# Reading mutations in a nanobody against a Nostoc PadR protein

The target is a PadR N-terminal domain-containing transcription regulator from Nostoc, possibly just one domain of it: MNKDESEVFNLLKKAGPLRAVQIYETLHMGFHRLYPALHNLRKQGFIQGRKQPGNKLTYELTGLQPPK

The starting binder is a 125-residue nanobody: QVQLQESGGGLVQAGGSLRLSCAASGRTSSIKMMGWFRKAPGKEREFVAAIVWSSGDTYYADSVKGRFAFSRDNAKNTVYLQMNSLKPEDTAVYYCVASEDLVVPDDAALADYYWGQGTQVTVSS

Here is the predicted structure of the unmutated complex.
């Protein structure tokens, strides 16, 4: 995991499920950094998207532990 | 409800430029993000670019980075995709999209986007 991915992962670990807008605002991570971080974390299986009522998407940890 | 109207497609020679426009109407105050996808014959839909409405932050697919520029008109609910140095592999139907949530466009939320009807871009060699 790179630095941006670690920041997103650790936020989700601490805060639980969040929408991308909440991650964006909390980390002040511009979309050019946030998009690839979320994409790569999902591709590697560390996070998943979950649909909520009202067609809102949250991201949450899957429980898979990243390598050191 | 949000409606999207694309314009600006057409036929252009390789190395040329086009500017696509997308005008949003209806309940536009709820839009958090807009973007462009493209669909070429025999290929899956491909993400092209996105813009976060509140900040103007942009993101580009690697295949178009440095050649395409995504922008918005602050006075209107309109976005533009300036396409420079066009290649035959850019030939596709380009779709404007809008979302009421800030999401990664390659997620399961694609079905919840508002989609335009598409505009054809053809790049001849």
């Amino acid at each position: 995991m790179n630095k941006d991915e670690s920041e997103v992962f650790n936020l989700l670990k601490k805060a639980g499920p969040l929408r991308a807008v909440q991650i964006y605002e909390t980390l002040h991570m511009g979309f050019h950094r946030l998009y690839p971080a979320l994409h790569n974390l999902r591709k590697q299986g560390f996070i998943q998207g979950r649909k909520q009522p009202g067609n809102k998407l949250t991201y949450e940890l899957t429980g898979l532990q990243p390598p050191k | 409800q949000v409606q999207l109207q694309e314009s600006g497609g057409g036929l252009v020679q390789a190395g040329g430029s086009l500017r696509l426009s997308c005008a949003a109407s209806g309940r536009t105050s709820s839009i958090k993000m807009m973007g462009w996808f493209r669909k070429a014959p025999g290929k899956e839909r491909e993400f092209v670019a996105a813009i976060v409405w509140s900040s103007g932050d942009t993101y580009y697919a690697d295949s178009v980075k440095g050649r395409f520029a995504f922008s918005r008109d602050n006075a209107k609910n309109t976005v533009y995709l300036q396409m420079n140095s066009l290649k035959p592999e850019d030939t596709a139907v380009y779709y404007c999209v809008a979302s009421e949530d800030l999401v990664v466009p390659d997620d399961a939320a694609l079905a919840d986007y508002y989609w335009g009807q598409g505009t054809q871009v053809t790049v001849s060699s």

The target site includes helical residues such as Val21, Tyr24, Phe31, Tyr35 and Arg42, strand residues such as Asn55, Leu57 and Tyr59, and Arg19 in a loop. Numbering runs sequentially along each chain, with no antibody scheme, and every mutation is in the binder. All structures and outcomes here are a structural model's predictions, unverified by experiment.

## Glu100 to Asp

The starting design cannot be placed reliably on the target, so Glu100, in CDR3, has no known partner. Does shortening it to Asp raise predicted binding?

It does. The binder now settles into a pose, with Asp100 forming a salt bridge to the target's Arg19. The shorter side chain may hold the same charge in a better position. This becomes the best design so far.

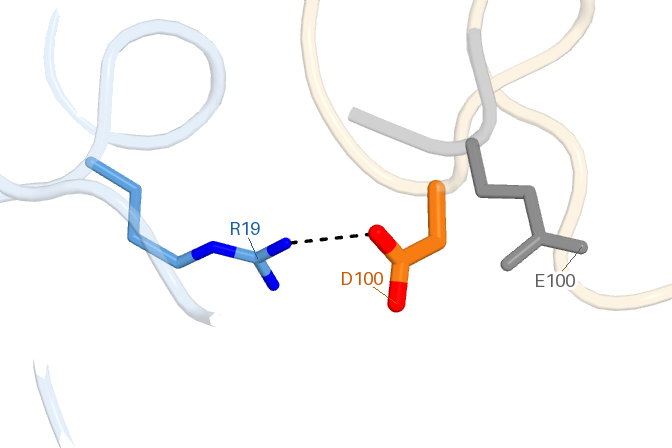
Glu100 to Asp beside Arg19, with the old side chain gray, the new one orange and the target blue. In every panel, a dashed line is a polar contact in that particular model; the text follows the consensus of the predictions, so the two can differ.

## Asp106 to Gln, Leu110 to Trp, Asp112 to His

In CDR3, Asp106 hydrogen-bonds to the target's Tyr35 and His39 and pairs with its Arg42. Leu110 touches the target's Lys51 and Leu57, and Asp112 hydrogen-bonds to its Asn55. Could these mutations boost affinity?

No, they are predicted to reduce it, and the pose becomes uncertain. Lost charge or added bulk could be responsible, so no single mutation takes the blame.

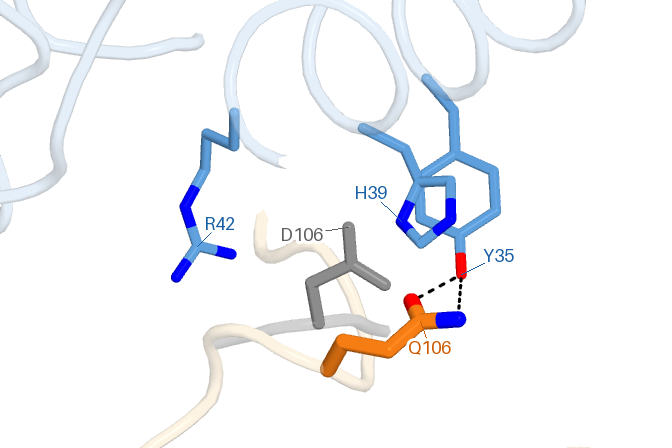
Asp106 to Gln, with the target's Tyr35, His39 and Arg42.

## Tyr59 to Gln, Asp107 to Gly, Asp112 to Trp

The binder's Tyr59, in CDR2, lies against the target's Phe31, His32 and Tyr35. Asp107 engages the target's Arg42, Leu57 and Tyr59, while Asp112 meets its Asn55. Is this design an upgrade?

No, it is a large predicted downgrade, with no dependable pose. Removing an aromatic surface and a salt bridge together plausibly costs too much.

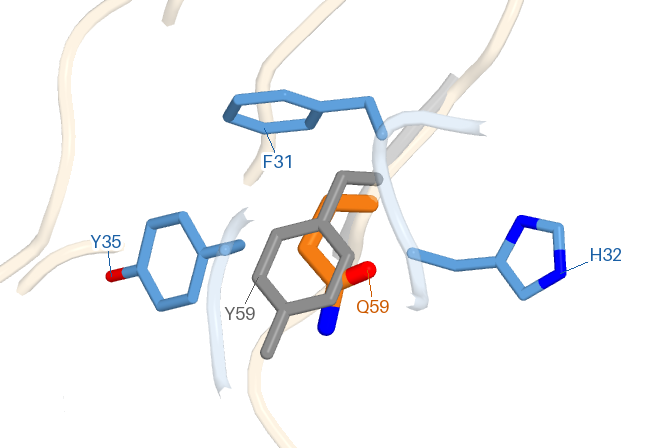
Binder Tyr59 to Gln, with the target's Phe31, His32 and Tyr35.

## Asp57 to Ile

Asp57, in CDR2, hydrogen-bonds to the target's Tyr24 and to the backbone of its Phe31. Is binding preserved, improved or reduced with Ile?

Sharply reduced, the model predicts, and the binder no longer docks convincingly. An Ile side chain can make neither hydrogen bond, which suggests that this position needs a polar group despite its aromatic neighbors.

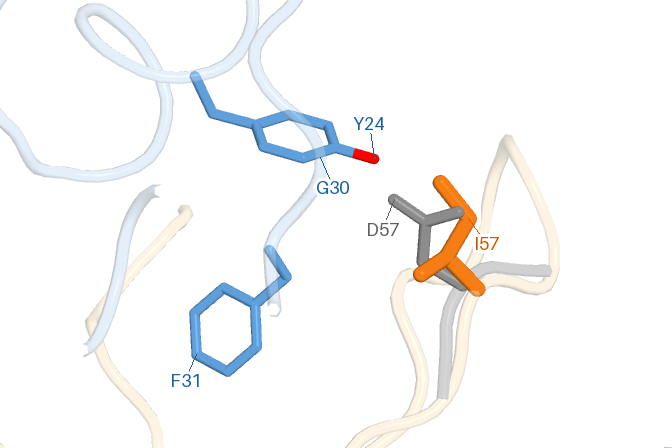
Asp57 to Ile, laid onto the earlier pose, with the target's Tyr24, Gly30 and Phe31.

## Asp107 to Val

Asp107 forms a salt bridge with the target's Arg42, hydrogen-bonds to its Tyr59 and touches its Leu57. Does Val improve or worsen binding?

It greatly worsens predicted binding and leaves the pose unresolved. Val could suit a leucine neighbor, but offers nothing to either polar partner. This isolated mutation points to the carboxylate as important.

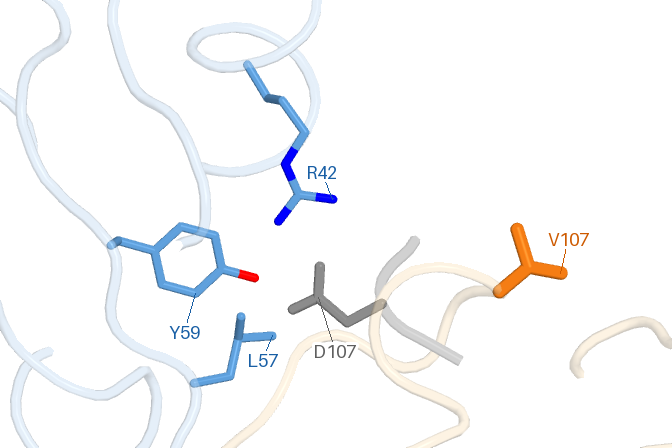
Asp107 to Val, laid onto the earlier pose, with the target's Arg42, Leu57 and Tyr59.

## Lys32 to Arg, Leu102 to Ile, Asp107 to Glu

Lys32, in CDR1, touches the target's Val21 and pairs with its Glu25. Leu102 nestles among the target's Ala20, Val21, Tyr24 and Phe31, and Asp107 pairs with its Arg42. Do these conservative mutations raise binding?

They don't; predicted binding falls and the placement becomes unreliable. Every charge is retained, so side-chain length or branching probably matters at one or more of these positions.

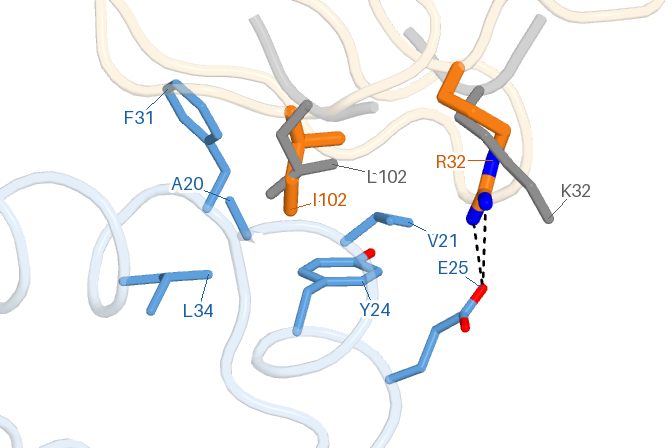
Leu102 to Ile and Lys32 to Arg, with target residues including Val21, Tyr24, Glu25 and Phe31.

## Lys32 to Leu

Lys32 offers its hydrocarbon stem to the target's Val21 and its charge to the target's Glu25. Could Leu strengthen binding?

No, it is expected to weaken it, and no clear pose emerges. Leu presumably gives up the salt bridge without adding enough packing in return.

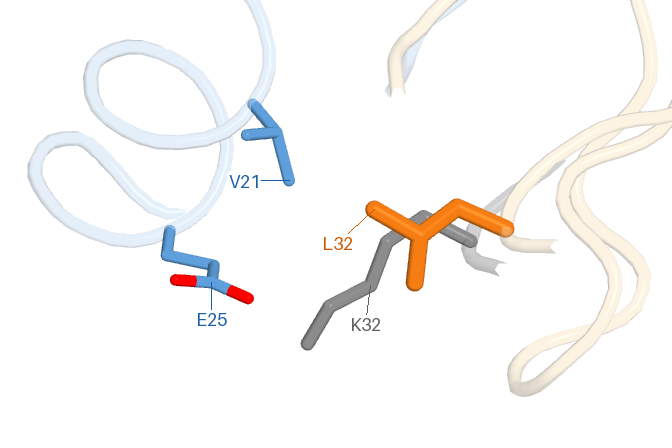
Lys32 to Leu, with the target's Val21 and Glu25.

## Lys32 to Phe, Val104 to Leu, Ala108 to Gly

Lys32 still meets the target's Val21 and Glu25. In CDR3, Val104 touches only the target's Tyr35, and Ala108 has no steady partner. Is this combination an upgrade?

Yes, it is a predicted upgrade, and all three mutations carry forward. Phe32 rests against the target's Val21 and Tyr24, Leu104 reaches its Phe31, Tyr35 and Tyr59, and Gly108 has no lasting contact. Broader hydrophobic packing may outweigh the lost salt bridge, though the credit cannot be divided.

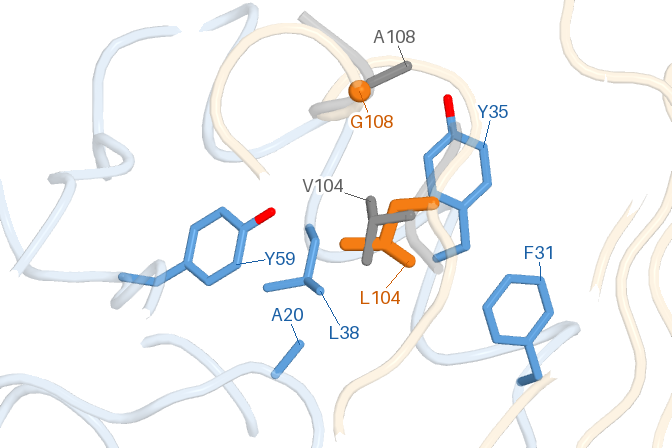
Val104 to Leu and Ala108 to Gly, with target residues including Phe31, Tyr35 and Tyr59.

## Asp100 to Ser, Asp101 to Gln, Leu104 to Trp

Asp100 pairs with the target's Arg19 and Lys56. Asp101 also pairs with that arginine and hydrogen-bonds to the target's Val21 backbone, while Leu104 sits among three target aromatics. Is binding preserved, improved or reduced?

Heavily reduced in the prediction, with no trustworthy pose. The target's Arg19 loses both acidic partners, and Trp may be too large for the space Leu fills.

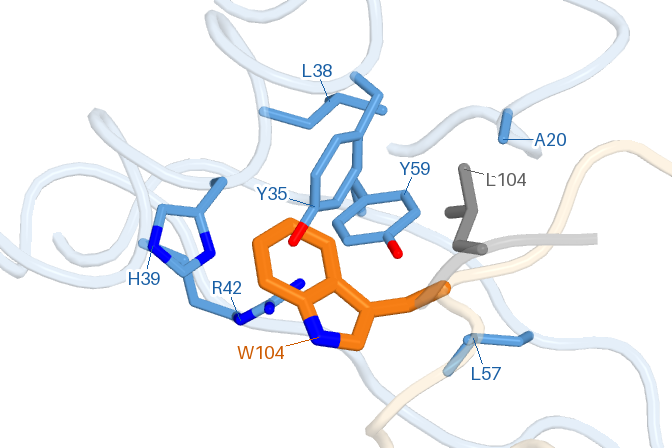
Leu104 to Trp, laid onto the earlier pose, with target residues including Tyr35, Leu38 and Tyr59.

## Leu104 to Thr, Asp106 to Gly, Asp107 to Met

Leu104 contacts the target's Phe31, Tyr35 and Tyr59. Asp106 hydrogen-bonds to its Tyr35 and His39, and both aspartates pair with its Arg42. Do these mutations improve or worsen binding?

They worsen computed binding. Thr104 and the Gly106 backbone reach only the target's Tyr35, and Met107 finds no stable partner. Thinner packing and two lost salt bridges are the likely causes.

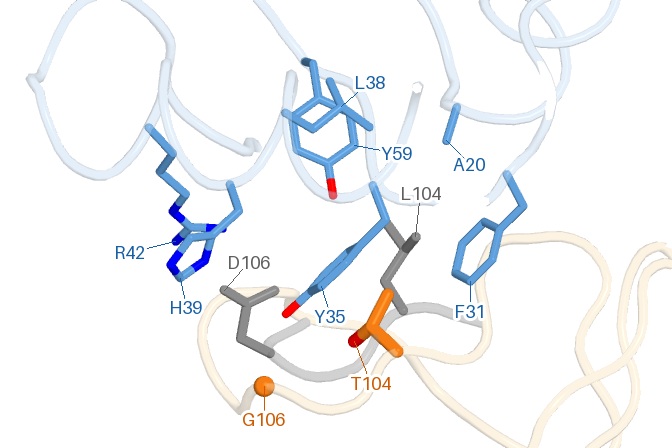
Leu104 to Thr and Asp106 to Gly, with target residues including Phe31, Tyr35, His39 and Arg42.

## Tyr59 to His, Val103 to Tyr, Pro105 to Met

The binder's Tyr59 covers the target's Phe31, His32 and Tyr35. In CDR3, Val103 grazes the target's Phe31 and Pro105 leans on its Tyr35. Does this set raise binding?

It doesn't; predicted binding drops steeply. His59 touches the target's Phe31, Tyr35 and Pro36, while Tyr103 brushes its Tyr35 and Met105 rests there. Some contacts appear elsewhere, but Leu102 loses the target's Val21 and Tyr24, and Leu104 loses its Phe31. CDR3 may have shifted, perhaps for want of the rigid proline.

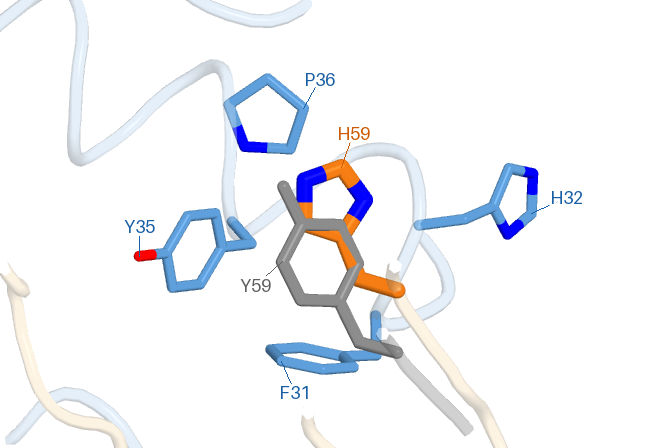
Binder Tyr59 to His, with the target's Phe31, His32, Tyr35 and Pro36.

## Ser55 to Gly, Val103 to Ile

Ser55, in CDR2, hydrogen-bonds to the target's Tyr24, and Val103 only skims its Phe31. Could this pair boost affinity?

Yes, the model predicts a boost, and both mutations are kept. Yet Gly55 has no steady contact and Ile103 remains marginal. Asp107 even loses its salt bridge to the target's Arg42, and Leu110 its contact with the target's Leu57. The contacts do not explain this gain.

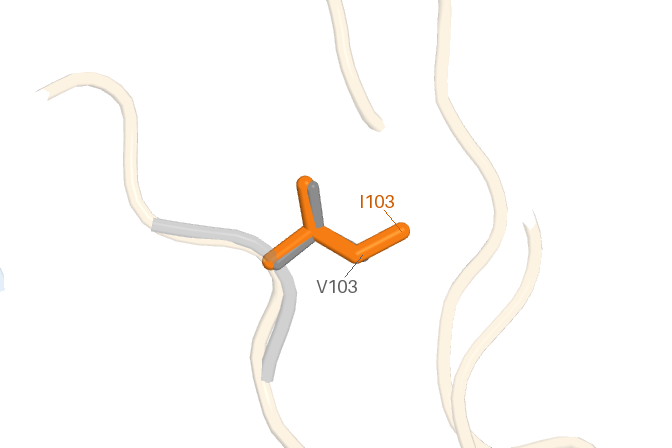
Val103 to Ile, with no target residue close enough to be drawn.

## Met33 to Ser

Met33, in CDR1, presses against the target's Phe31. Is the much smaller Ser an upgrade on the best design so far?

Yes, it is a predicted upgrade and carries forward. Ser33 makes no steady contact itself, but the binder's Ala50 now reaches the target's Phe31, Phe32 its Glu25, and Leu104 its Ala20, although Leu102 loses the target's Val21. Removing bulk may let the neighbors settle closer.

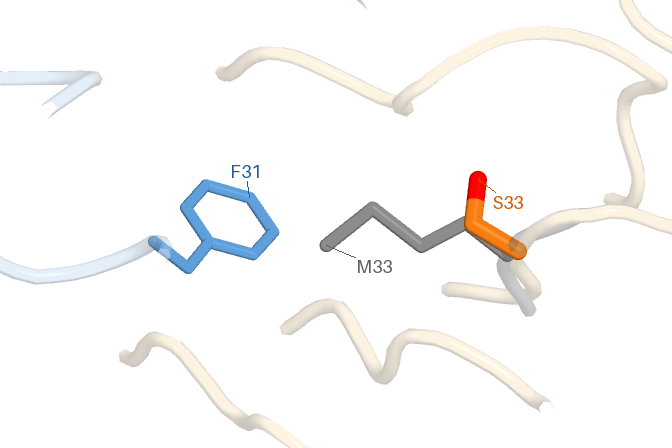
Met33 to Ser, with the target's Phe31.

## Asp106 to Leu, Asp112 to Tyr

Asp106 hydrogen-bonds to the target's Tyr35 and His39, and Asp112 lies against its Asn55. Is binding preserved, improved or reduced?

Roughly preserved, by prediction, so the best design so far stands. Leu106 contacts the target's Tyr35, His39, Arg42 and Tyr59, and Tyr112 spreads over its Lys51, Asn55, Lys56 and Leu57. Meanwhile, Leu104 and Asp107 lose the target's Tyr59, and Asp107 also its Leu57. Gains and losses appear to cancel.

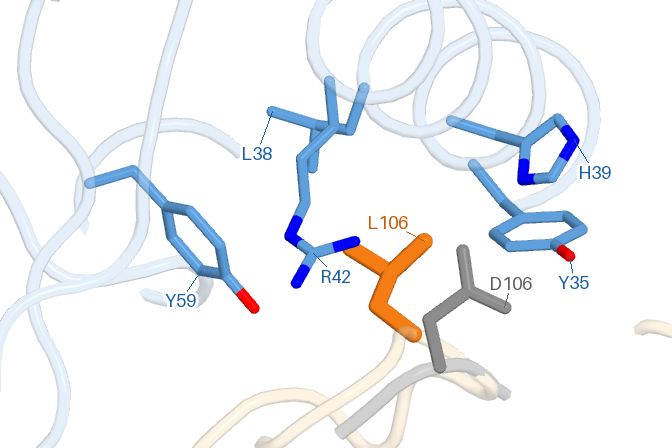
Asp106 to Leu, with target residues including Tyr35, His39, Arg42 and Tyr59.

## Val52 to Phe, Asp100 to Gly, Asp106 to Asn

Val52, in CDR2, touches the target's Tyr24. Asp100 pairs with the target's Arg19 and Lys56, and Asp106 hydrogen-bonds to its Tyr35 and His39. Do these mutations improve or worsen binding?

They worsen predicted binding considerably. Phe52 meets the target's Phe31 instead, Gly100 hardly reaches the target, and Asn106 keeps the target's Tyr35 but not its His39. Surrounding contacts also rearrange. The lost salt bridges are a plausible cause, but are not tested alone.

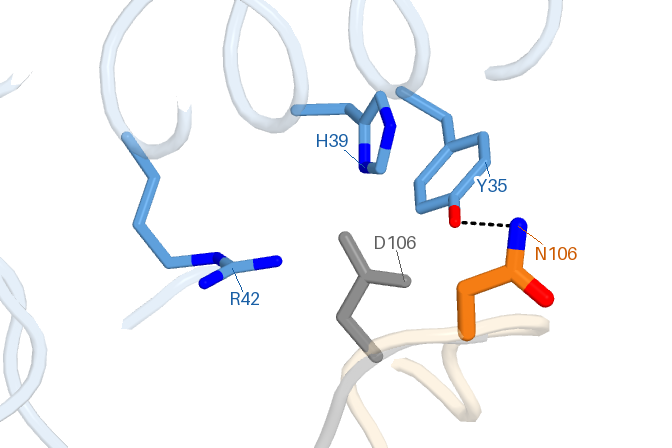
Asp106 to Asn, with the target's Tyr35, His39 and Arg42.

## Trp53 to Arg

Trp53, in CDR2, has no consistent contact with the target. Does Arg raise binding?

It doesn't; predicted binding is about flat, and the mutation is not kept. Arg53 finds no partner either, which probably explains why such different chemistry matters so little.

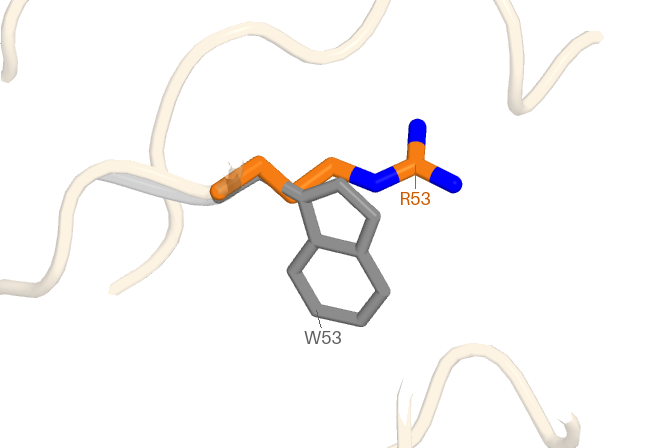
Trp53 to Arg, with no target residue close enough to be drawn.

## Asp112 to Asn

Asp112 rests against the target's Asn55. Could removing its charge boost affinity?

No, predicted affinity stays about level, and Asp remains. Asn112 keeps the same contact, though Leu104 loses the target's Ala20. The charge here seems dispensable.

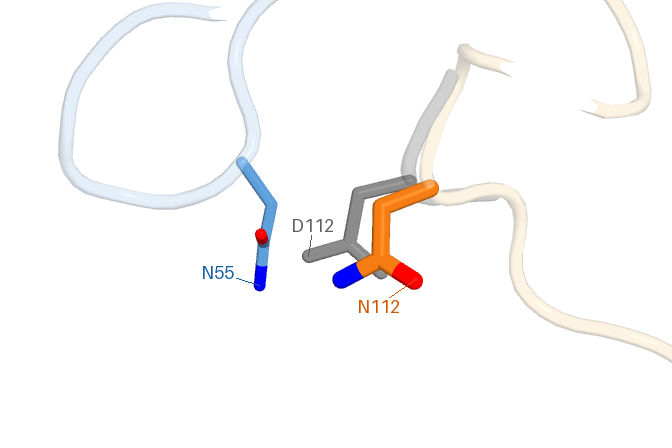
Asp112 to Asn, with the target's Asn55.

## What this target wants from a binder

The best design overall is the one completed by Met33 to Ser: QVQLQESGGGLVQAGGSLRLSCAASGRTSSIFSMGWFRKAPGKEREFVAAIVWSGGDTYYADSVKGRFAFSRDNAKNTVYLQMNSLKPEDTAVYYCVASDDLILPDDGALADYYWGQGTQVTVSS

It also carries Lys32 to Phe, Ser55 to Gly, Glu100 to Asp, Val103 to Ile, Val104 to Leu and Ala108 to Gly. It is predicted to bind far better than the starting design, with a confidently modelled interface that includes the salt bridge from Asp107 to the target's Arg42.

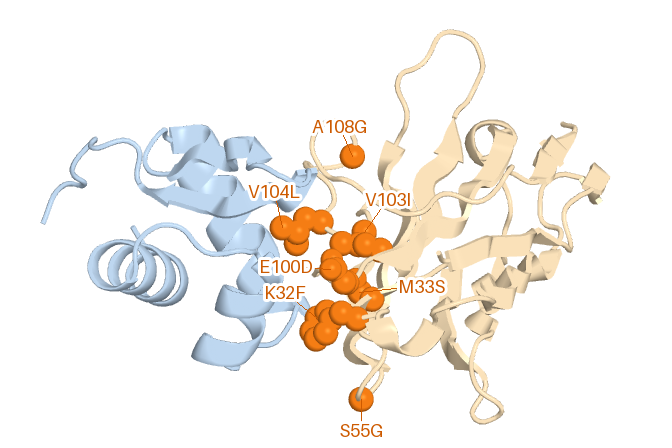
The final complex, with the target pale blue, the binder pale orange and side chains that differ from the start as orange spheres.

The predictions favor hydrophobic cover for the target's Val21, Tyr24, Phe31 and Tyr35, supplied by the binder's Phe32, Tyr59, Leu102, Leu104 and Pro105, with a small residue at binder position 33. Around that patch they favor aspartates: Asp57 for the target's Tyr24 and Phe31 backbone, Asp100 and Asp101 for its Arg19, and Asp107 for its Arg42 and Tyr59. Binder positions 53 and 112 look tolerant, and 106 can exchange hydrogen bonds for packing, at least alongside Tyr112.

The clearest things to avoid are Ile at binder position 57, Val at 107 and Leu at 32, each of which lowers predicted binding alone. Stripping the acids at 100 and 101, or replacing the binder's Tyr59, also looks risky, though that evidence comes only from combined mutations.